# Reading a nanobody interface, one substitution at a time

The target is a Rieske domain-containing protein from Chloroflexota, and the binder is a nanobody.

Target sequence: MEIPEKKLNENEFYLRDIPTGGIRLIQFNSHRVAVYNVSGKFYATSEECTHAGGPLSEGVLKENEVVCPWHDSCFNVITGAVTCPPADEPLKTYQVIINGDIGRIEIAS

Starting nanobody, numbered sequentially along the chain: QVQLVESGGGLVQAEGSLRLSCLVSGDIGRQYILGWYRQAPGKQREFVARIGTYGSTYYADSVRGRFTISKDNSKKTLYLQMGSLQPEDTAVYYCRLGGLNEYWGQGTQVTVSS

Folding the sequences together gives this model.
Amino acid sequence: MEIPEKKLNENEFYLRDIPTGGIRLIQFNSHRVAVYNVSGKFYATSEECTHAGGPLSEGVLKENEVVCPWHDSCFNVITGAVTCPPADEPLKTYQVIINGDIGRIEIAS
Amino acid sequence: QVQLVESGGGLVQAEGSLRLSCLVSGDIGRQYILGWYRQAPGKQREFVARIGTYGSTYYADSVRGRFTISKDNSKKTLYLQMGSLQPEDTAVYYCRLGGLNEYWGQGTQVTVSS
């Protein structure tokens, strides 16, 4: 068993743990946030699809669009905008601050 | 390349059970959605159940509580446990992989007699 380089805060993640095209659920406090690796750039949205609450981290990332696993609603992960029905409301997005090999999700900034 | 092969279909009496399997071969990527769909004669193919990358499940209302979708990553196999089967469950059942590309199996017949 290897010990991590640094103990992470709950809103932090190692960049290497989310490979290109991957999605990871990060939970901290009362927040559930999906983090996406789009060709080495990291973006974050609310985890729940705005249609029926489907878990976006369980879906598919096609370039900068996520496909919800429940009903195939799609969203631009950079802007949160709906790109495919049945969802009709955008996702919340969050800033991801990169420091070295660690990403940090910022709330309400 | 990616292939999906269903098995486990057959004839069963009403209120009976069946377990369908879908063997998945090839590279399916890091993020994917596996699912079961069915098509009765003269009807459109309809959604039955889906399971996401990390195991989150979702069911059509008509099968919720009676069917269970699951997967075994080590065997690369998707399952559908079907219980309390009724004649209206009669259909060809298809395995589907959603991801960068969409793939379908050839289907397996399930027939529920009264």

Every structure here, and every effect on binding, is a computed prediction; nothing was measured.

## Round 1: L100T

Q: Should L100T, in the binder's CDR3, be avoided?

A: Yes, predicted binding drops, and the incumbent stays. In the incumbent, L100 lightly touches the target's V60, L61 and K62. With T100 the model settles on no reliable placement, so its new contacts can't be read. Threonine is smaller and more polar than leucine, which probably offers this patch less greasy surface.

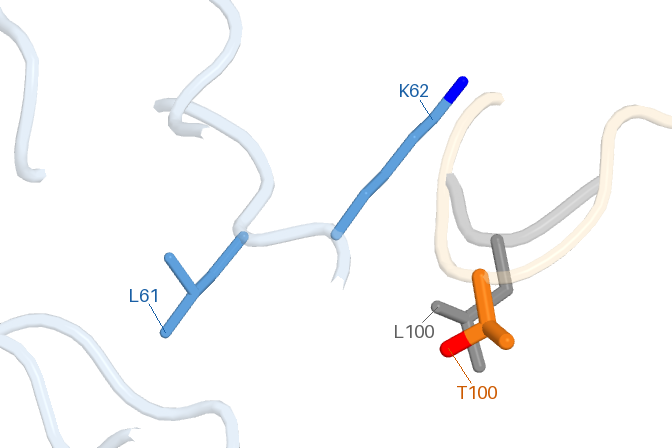
L100T in close-up, with the old side chain gray, the new one orange, and the target's L61 and K62 blue. Only one of the repeated predictions is pictured each time, with dashes for its possible hydrogen bonds; the description keeps to bonds found in a majority of the models.

## Round 2: Y32A/S56T

Q: Does Y32A in CDR1, joined by S56T in CDR2, favour binding or disfavour it?

A: It disfavours it, by a large predicted margin, so neither substitution is kept. Y32 makes light contact with the target's E58, G59 and V60. S56 lies against E58, and its backbone hydrogen-bonds to that same residue. The variant's pose is too uncertain to show what replaces these contacts. Alanine removes an aromatic ring and threonine adds a little bulk; either could hurt, and the pair can't say which does.

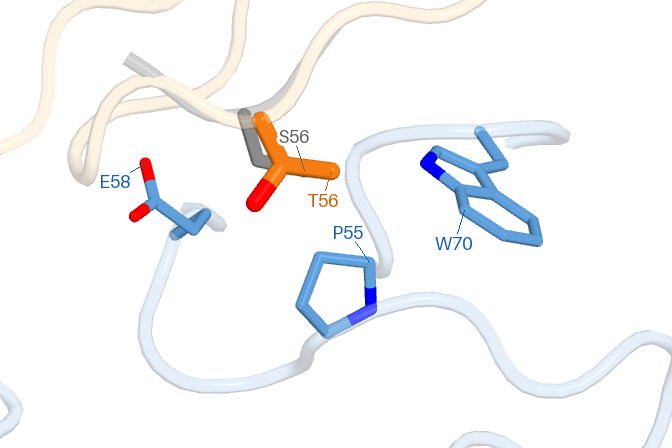
S56T, with the variant laid onto the earlier design's pose, near the target's P55, E58 and W70.

## Round 3: R50Y/G52K

Q: Would the R50Y/G52K variant, changed twice in CDR2, outcompete the incumbent for the target?

A: Plausibly not; the two look evenly matched in the predictions, and the incumbent stays. R50 forms a salt bridge with the target's D72 and hydrogen-bonds to the backbone of P69. Y50 gives both up and rests on P19 instead. G52 only grazes E58, whereas K52 hydrogen-bonds to the backbone of I23 and S57. The binder also sits differently on the target, so the likeliest reading is that new contacts make up for lost ones.

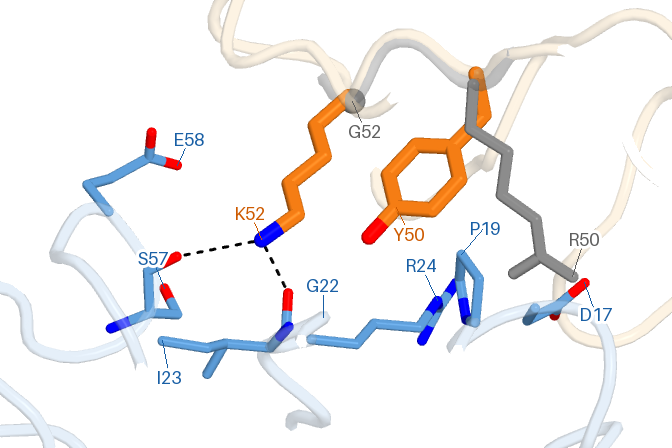
R50Y and G52K, with the old binder laid onto the new pose, near the target's D17, P19, G22, I23, R24, S57 and E58.

## Round 4: R96L/L100M

Q: Should R96L/L100M, a pair in CDR3, be avoided?

A: Yes, predicted binding drops sharply, and the incumbent is unchanged. R96 touches the target's D72 only lightly, and L100 has its slight contact with V60, L61 and K62. The variant gives no trustworthy pose. Methionine is about as greasy as leucine, so a loss of oily character at 100 seems an unlikely full explanation. The contacts don't separate the two substitutions.

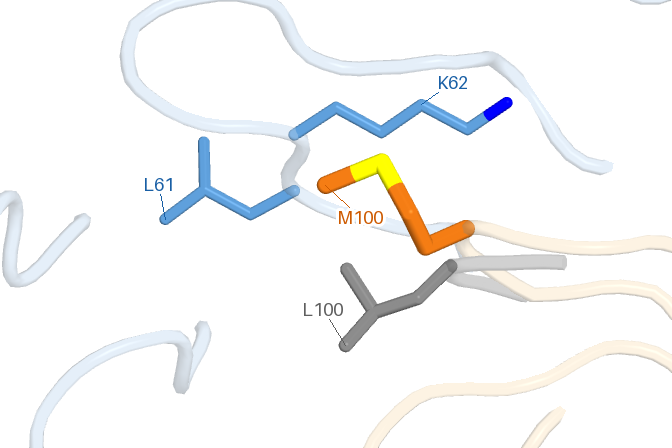
L100M, with the variant laid onto the earlier design's pose, near the target's L61 and K62.

## Round 5: R30E/G99S

Q: Does R30E in CDR1, together with G99S in CDR3, favour binding or disfavour it?

A: It favours it in the predictions, and both substitutions carry forward into a new incumbent. Yet the contacts at the two sites hardly move: E30 lies against the target's P19 just as R30 did, and S99 skims V60 and K62 just as G99 did. The visible gain is elsewhere, where the binder's T53 picks up a hydrogen bond to the backbone of G59. Neither substitution can claim the credit alone.

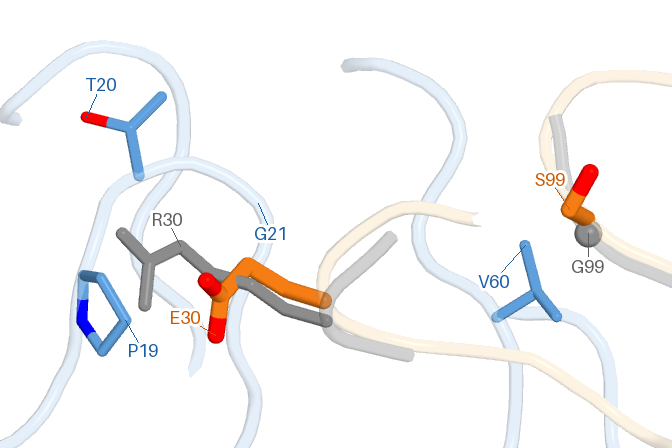
R30E and G99S near the target's P19, T20, G21 and V60.

## Round 6: G98L

Q: Would the G98L variant, changed in CDR3, outcompete the incumbent for the target?

A: Yes, plausibly it would; the prediction is better, and L98 joins the incumbent. Glycine has no side chain to offer and only grazes the target's V60. Leucine lies firmly against it. One oily side chain covering another is the probable source of the gain.

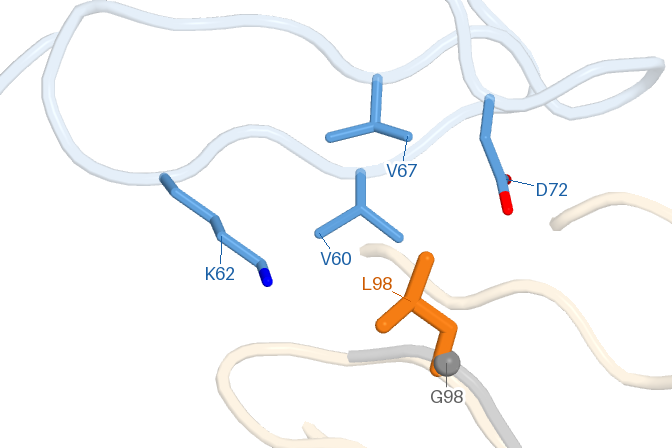
G98L near the target's V60, K62, V67 and D72.

## Round 7: I33Y/Y58F

Q: Should I33Y in CDR1, combined with Y58F in CDR2, be avoided?

A: Yes, predicted binding falls a long way, and both are dropped. I33 nestles against the target's G59, V60 and P69. Y58 covers W70 and H71 and hydrogen-bonds to H71. The variant finds no dependable pose. Y33 is bulkier and more polar than isoleucine, while F58 lacks the hydroxyl that tyrosine has; either change could be costly, and the pair doesn't tell them apart.

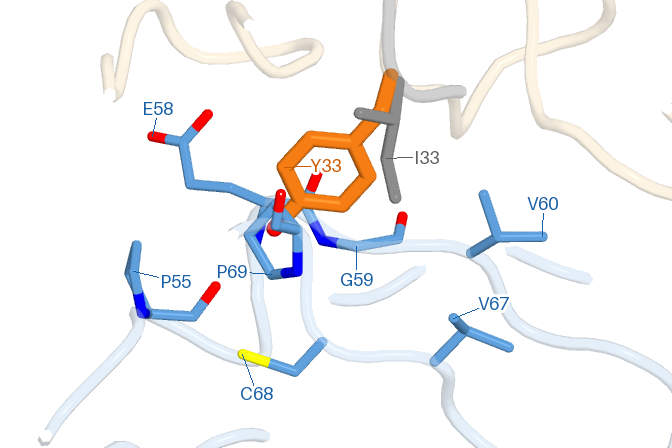
I33Y, with the variant laid onto the earlier design's pose, near the target's P55, E58, G59, V60, V67, C68 and P69.

## Round 8: Q31L/L100D

Q: Does Q31L in CDR1, with L100D in CDR3, favour binding or disfavour it?

A: It disfavours it strongly, by prediction, and the incumbent stands. Q31 lies against the target's G22 and I23 and hydrogen-bonds to the backbone of I23, S57 and G59. Leucine can't make side-chain hydrogen bonds, which probably matters here. L100, which now rests on K62, becomes a charged aspartate. The modelled pose is unreliable, and the share of each substitution stays unknown.

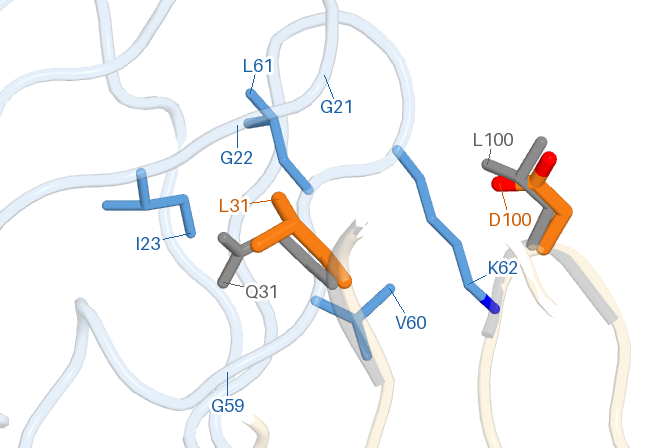
Q31L and L100D, with the variant laid onto the earlier design's pose, near the target's G21, G22, I23, G59, V60, L61 and K62.

## Round 9: L100T

Q: Would the L100T variant, now tried beside L98, outcompete the incumbent for the target?

A: No, plausibly it would lose; the prediction is worse and L100 is kept. This time the pose can be read. L100 rests on the target's K62, while T100 only skims V60 and K62. The shorter, more polar side chain probably covers less of the surface.

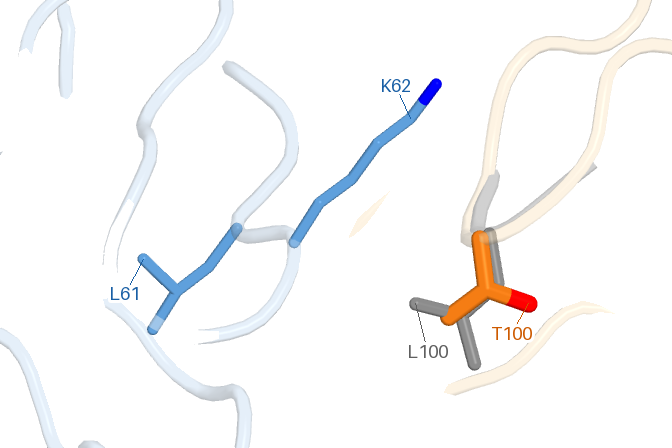
L100T near the target's L61 and K62.

## Round 10: L98W

Q: Should L98W, in CDR3, be avoided?

A: Yes, predicted binding drops steeply, and L98 remains. Leucine lies against the target's V60; for tryptophan, the model offers no convincing pose. Tryptophan is also largely hydrophobic, so its much greater size is the likelier problem.

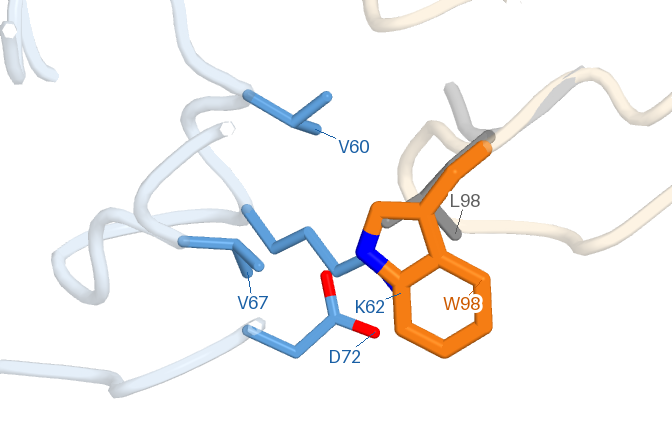
L98W, with the variant laid onto the earlier design's pose, near the target's V60, K62, V67 and D72.

## Round 11: E30L/R96H

Q: Does E30L in CDR1, paired with R96H in CDR3, favour binding or disfavour it?

A: It favours it, according to the predictions, and both substitutions enter the incumbent. L30 keeps the contact with the target's P19, where an uncharged, oily side chain plausibly suits proline. Elsewhere the ledger shows losses: R96 had a salt bridge with D72, H96 has no lasting contact, and T53 loses its hydrogen bond to the backbone of G59. The contacts therefore don't fully explain the gain, nor do they divide it between the two.

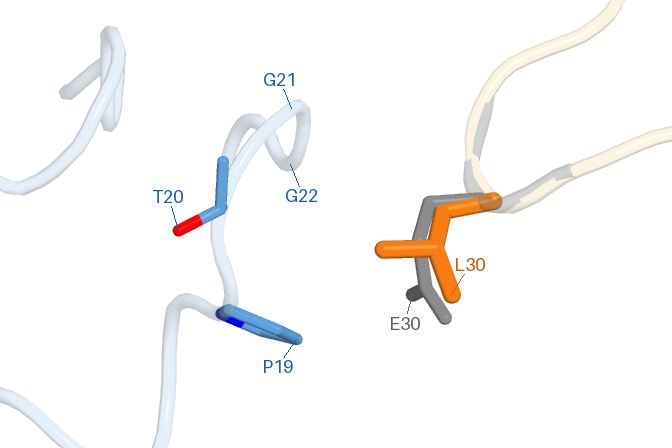
E30L near the target's P19, T20, G21 and G22.

## Round 12: Q31M/G52N

Q: Would the Q31M/G52N variant, changed in CDR1 and CDR2, outcompete the incumbent for the target?

A: No, plausibly it would lose, and by a wide margin; neither substitution is kept. Q31 still holds the target's G22 and I23 and hydrogen-bonds to the backbone of I23, S57 and G59. Methionine is similar in length but much less polar, so those hydrogen bonds are probably the weak point. G52 merely grazes E58, and the part N52 plays is unclear, as the pose is not reliable.

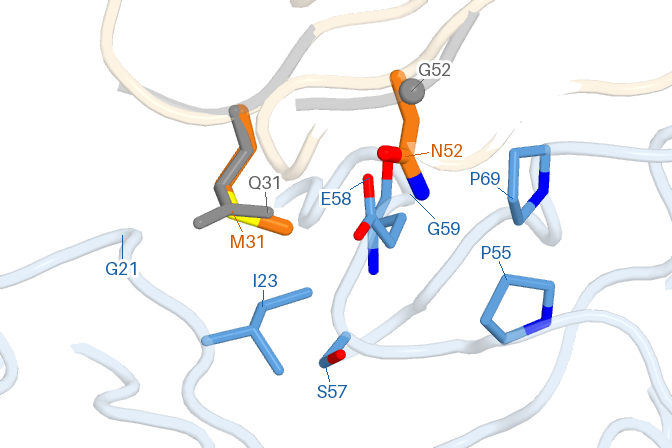
Q31M and G52N, with the variant laid onto the earlier design's pose, near the target's G21, I23, P55, S57, E58, G59 and P69.

## Round 13: Y32A/L98I

Q: Should Y32A in CDR1, joined by L98I in CDR3, be avoided?

A: Yes, predicted binding drops heavily, and the incumbent holds. A32 keeps light contact with the target's E58, G59 and V60. I98 trades a firm hold on V60 for slight touches on V60, K62 and D72, and L100 comes away from K62. T53 regains its hydrogen bond to the backbone of G59, which evidently doesn't compensate. Looser cover over V60 and K62 is a likely factor, though the pair alone can't assign blame.

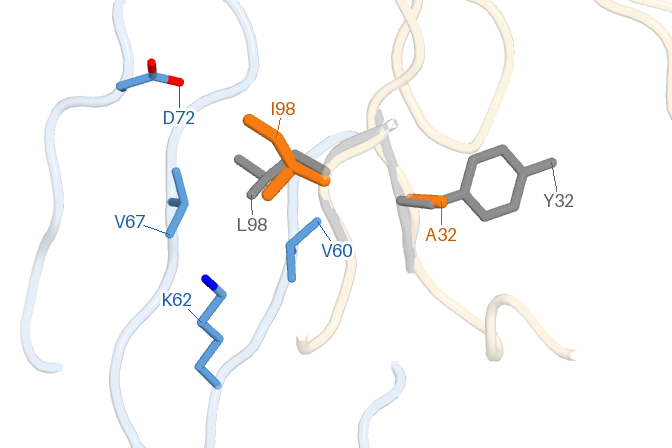
L98I and Y32A near the target's V60, K62, V67 and D72.

## Round 14: L98I

Q: Does L98I on its own favour binding or disfavour it?

A: It disfavours it: binding is predicted to be worse, and L98 stays. I98 only skims the target's V60 and D72, where L98 lay squarely on V60. The two side chains are equally oily and equal in size, so their different branching is the probable cause. The drop is smaller than for the pair with Y32A, which hints that losing the tyrosine adds a cost.

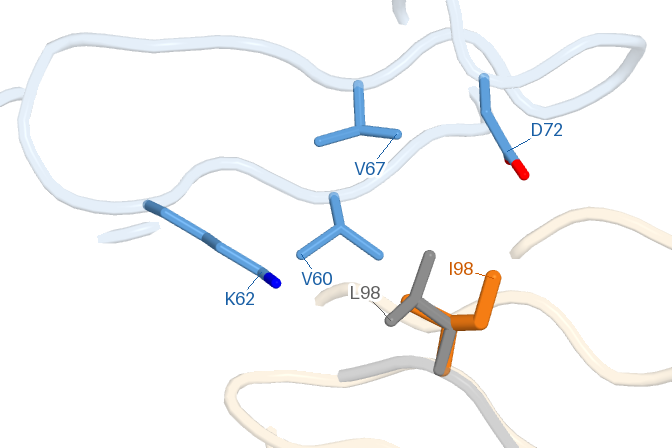
L98I near the target's V60, K62, V67 and D72.

## Round 15: Y54N/Y58Q

Q: Would the Y54N/Y58Q variant, changed twice in CDR2, outcompete the incumbent for the target?

A: No, plausibly it would lose badly, and both tyrosines stay. Y54 lies against the target's R24, S57 and E58, and its side chain hydrogen-bonds to R24 and to the backbone of I23. Y58 covers W70 and H71 and hydrogen-bonds to H71. The replacements are polar but have no aromatic ring, so lost surface cover is a probable cause. The pose is too unsure to weigh one against the other.

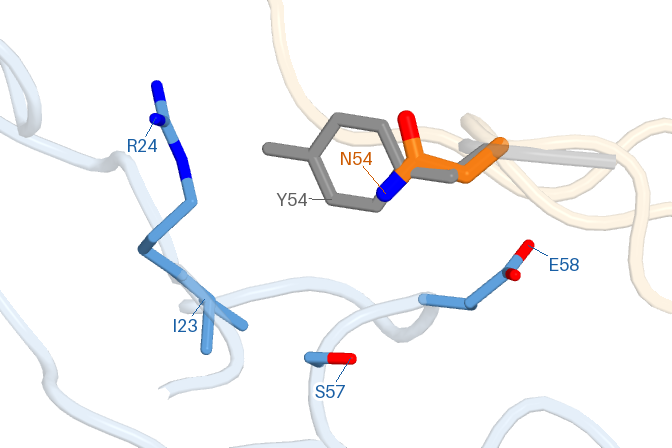
Y54N near the target's I23, R24, S57 and E58.

## Round 16: Q31R/Y54F

Q: Should Q31R in CDR1, with Y54F in CDR2, be avoided?

A: Yes, predicted binding falls far below the incumbent, which is retained. Q31 supplies hydrogen bonds to the backbone of the target's I23, S57 and G59; arginine is polar too, but larger and charged. F54 keeps the ring of Y54 but loses the hydroxyl, and with it probably the side-chain hydrogen bonds to R24 and the backbone of I23. No solid pose emerges, so the two effects stay tangled.

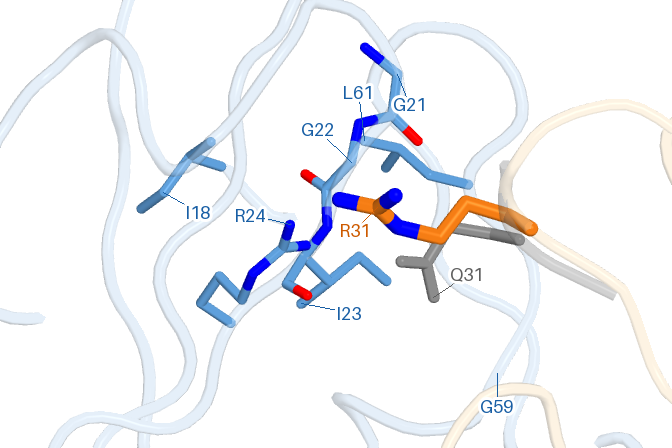
Q31R, with the variant laid onto the earlier design's pose, near the target's I18, G21, G22, I23, R24, G59 and L61.

## Round 17: Y58W

Q: Does Y58W, alone in CDR2, favour binding or disfavour it?

A: It disfavours it, with a large predicted loss, and Y58 stays. Locally almost nothing seems amiss: W58 still covers the target's W70 and H71 and hydrogen-bonds to H71. The visible loss is in CDR3, where L98 comes off V60. Tryptophan's extra bulk may disturb the fit, but the contacts don't fully account for so large a fall.

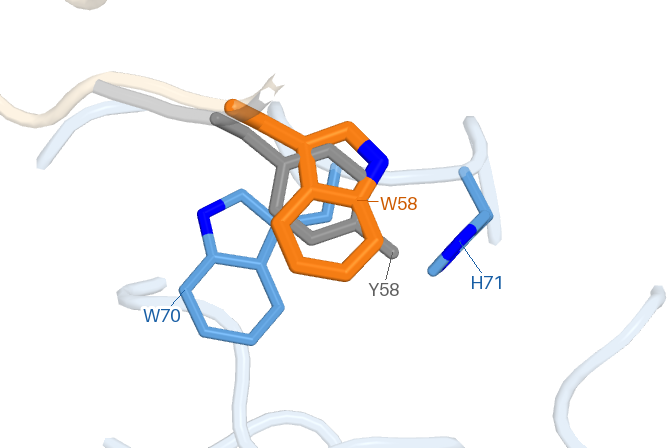
Y58W near the target's W70 and H71.

## The final design

The best design is the incumbent from round 11, which carries R30L, R96H, G98L and G99S relative to the start. It is predicted to bind far better than the starting nanobody, and its modelled interface is confident.

Final sequence: QVQLVESGGGLVQAEGSLRLSCLVSGDIGLQYILGWYRQAPGKQREFVARIGTYGSTYYADSVRGRFTISKDNSKKTLYLQMGSLQPEDTAVYYCHLLSLNEYWGQGTQVTVSS

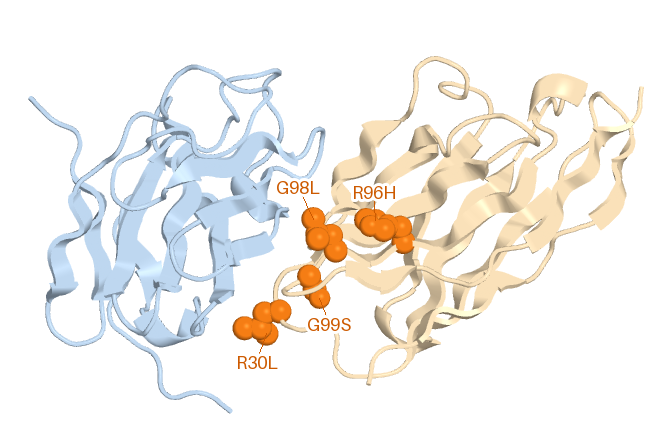
The whole final complex, with the target pale blue, the binder pale orange, and the side chains that differ from the start as orange spheres.

## What this target wants from a binder

The predictions favor a medium-sized, oily side chain at binder position 98, set against the target's V60. Leucine does better there than glycine, isoleucine or tryptophan, each tested alone, so both size and shape seem to count. Next to it, leucine at 100 is favored over threonine, which loses in both of its solo tests. Methionine and aspartate there also fare poorly, but only alongside other substitutions.

In CDR1, Q31 looks like an anchor, through its hydrogen bonds to the backbone of I23, S57 and G59. Leucine, methionine and arginine all accompany large predicted losses, though always with a partner. Keeping I33 against G59, V60 and P69, and keeping Y32, is also the safer course, on similarly paired evidence. Position 30 is more tolerant: arginine, glutamate and leucine all reach P19, and the best design has leucine.

In CDR2, tyrosine is favored at 58, facing W70 and H71. Tryptophan alone costs a great deal, and phenylalanine and glutamine do badly in pairs. Y54 appears to need both its ring and its hydroxyl, although each of its tests had a partner. The backbones of T53, Y54, G55 and S56 all hydrogen-bond to E58, so changes in this stretch call for care. The salt bridge from R50 to D72 seems replaceable, since R50Y/G52K breaks even in a shifted pose. At 96, histidine belongs to the best design despite losing arginine's salt bridge to D72, so an extra charge pair there doesn't appear essential.

What to avoid, then, is excess bulk at 58 and 98, a short polar side chain at 100, and trading away the side-chain hydrogen bonds of Q31.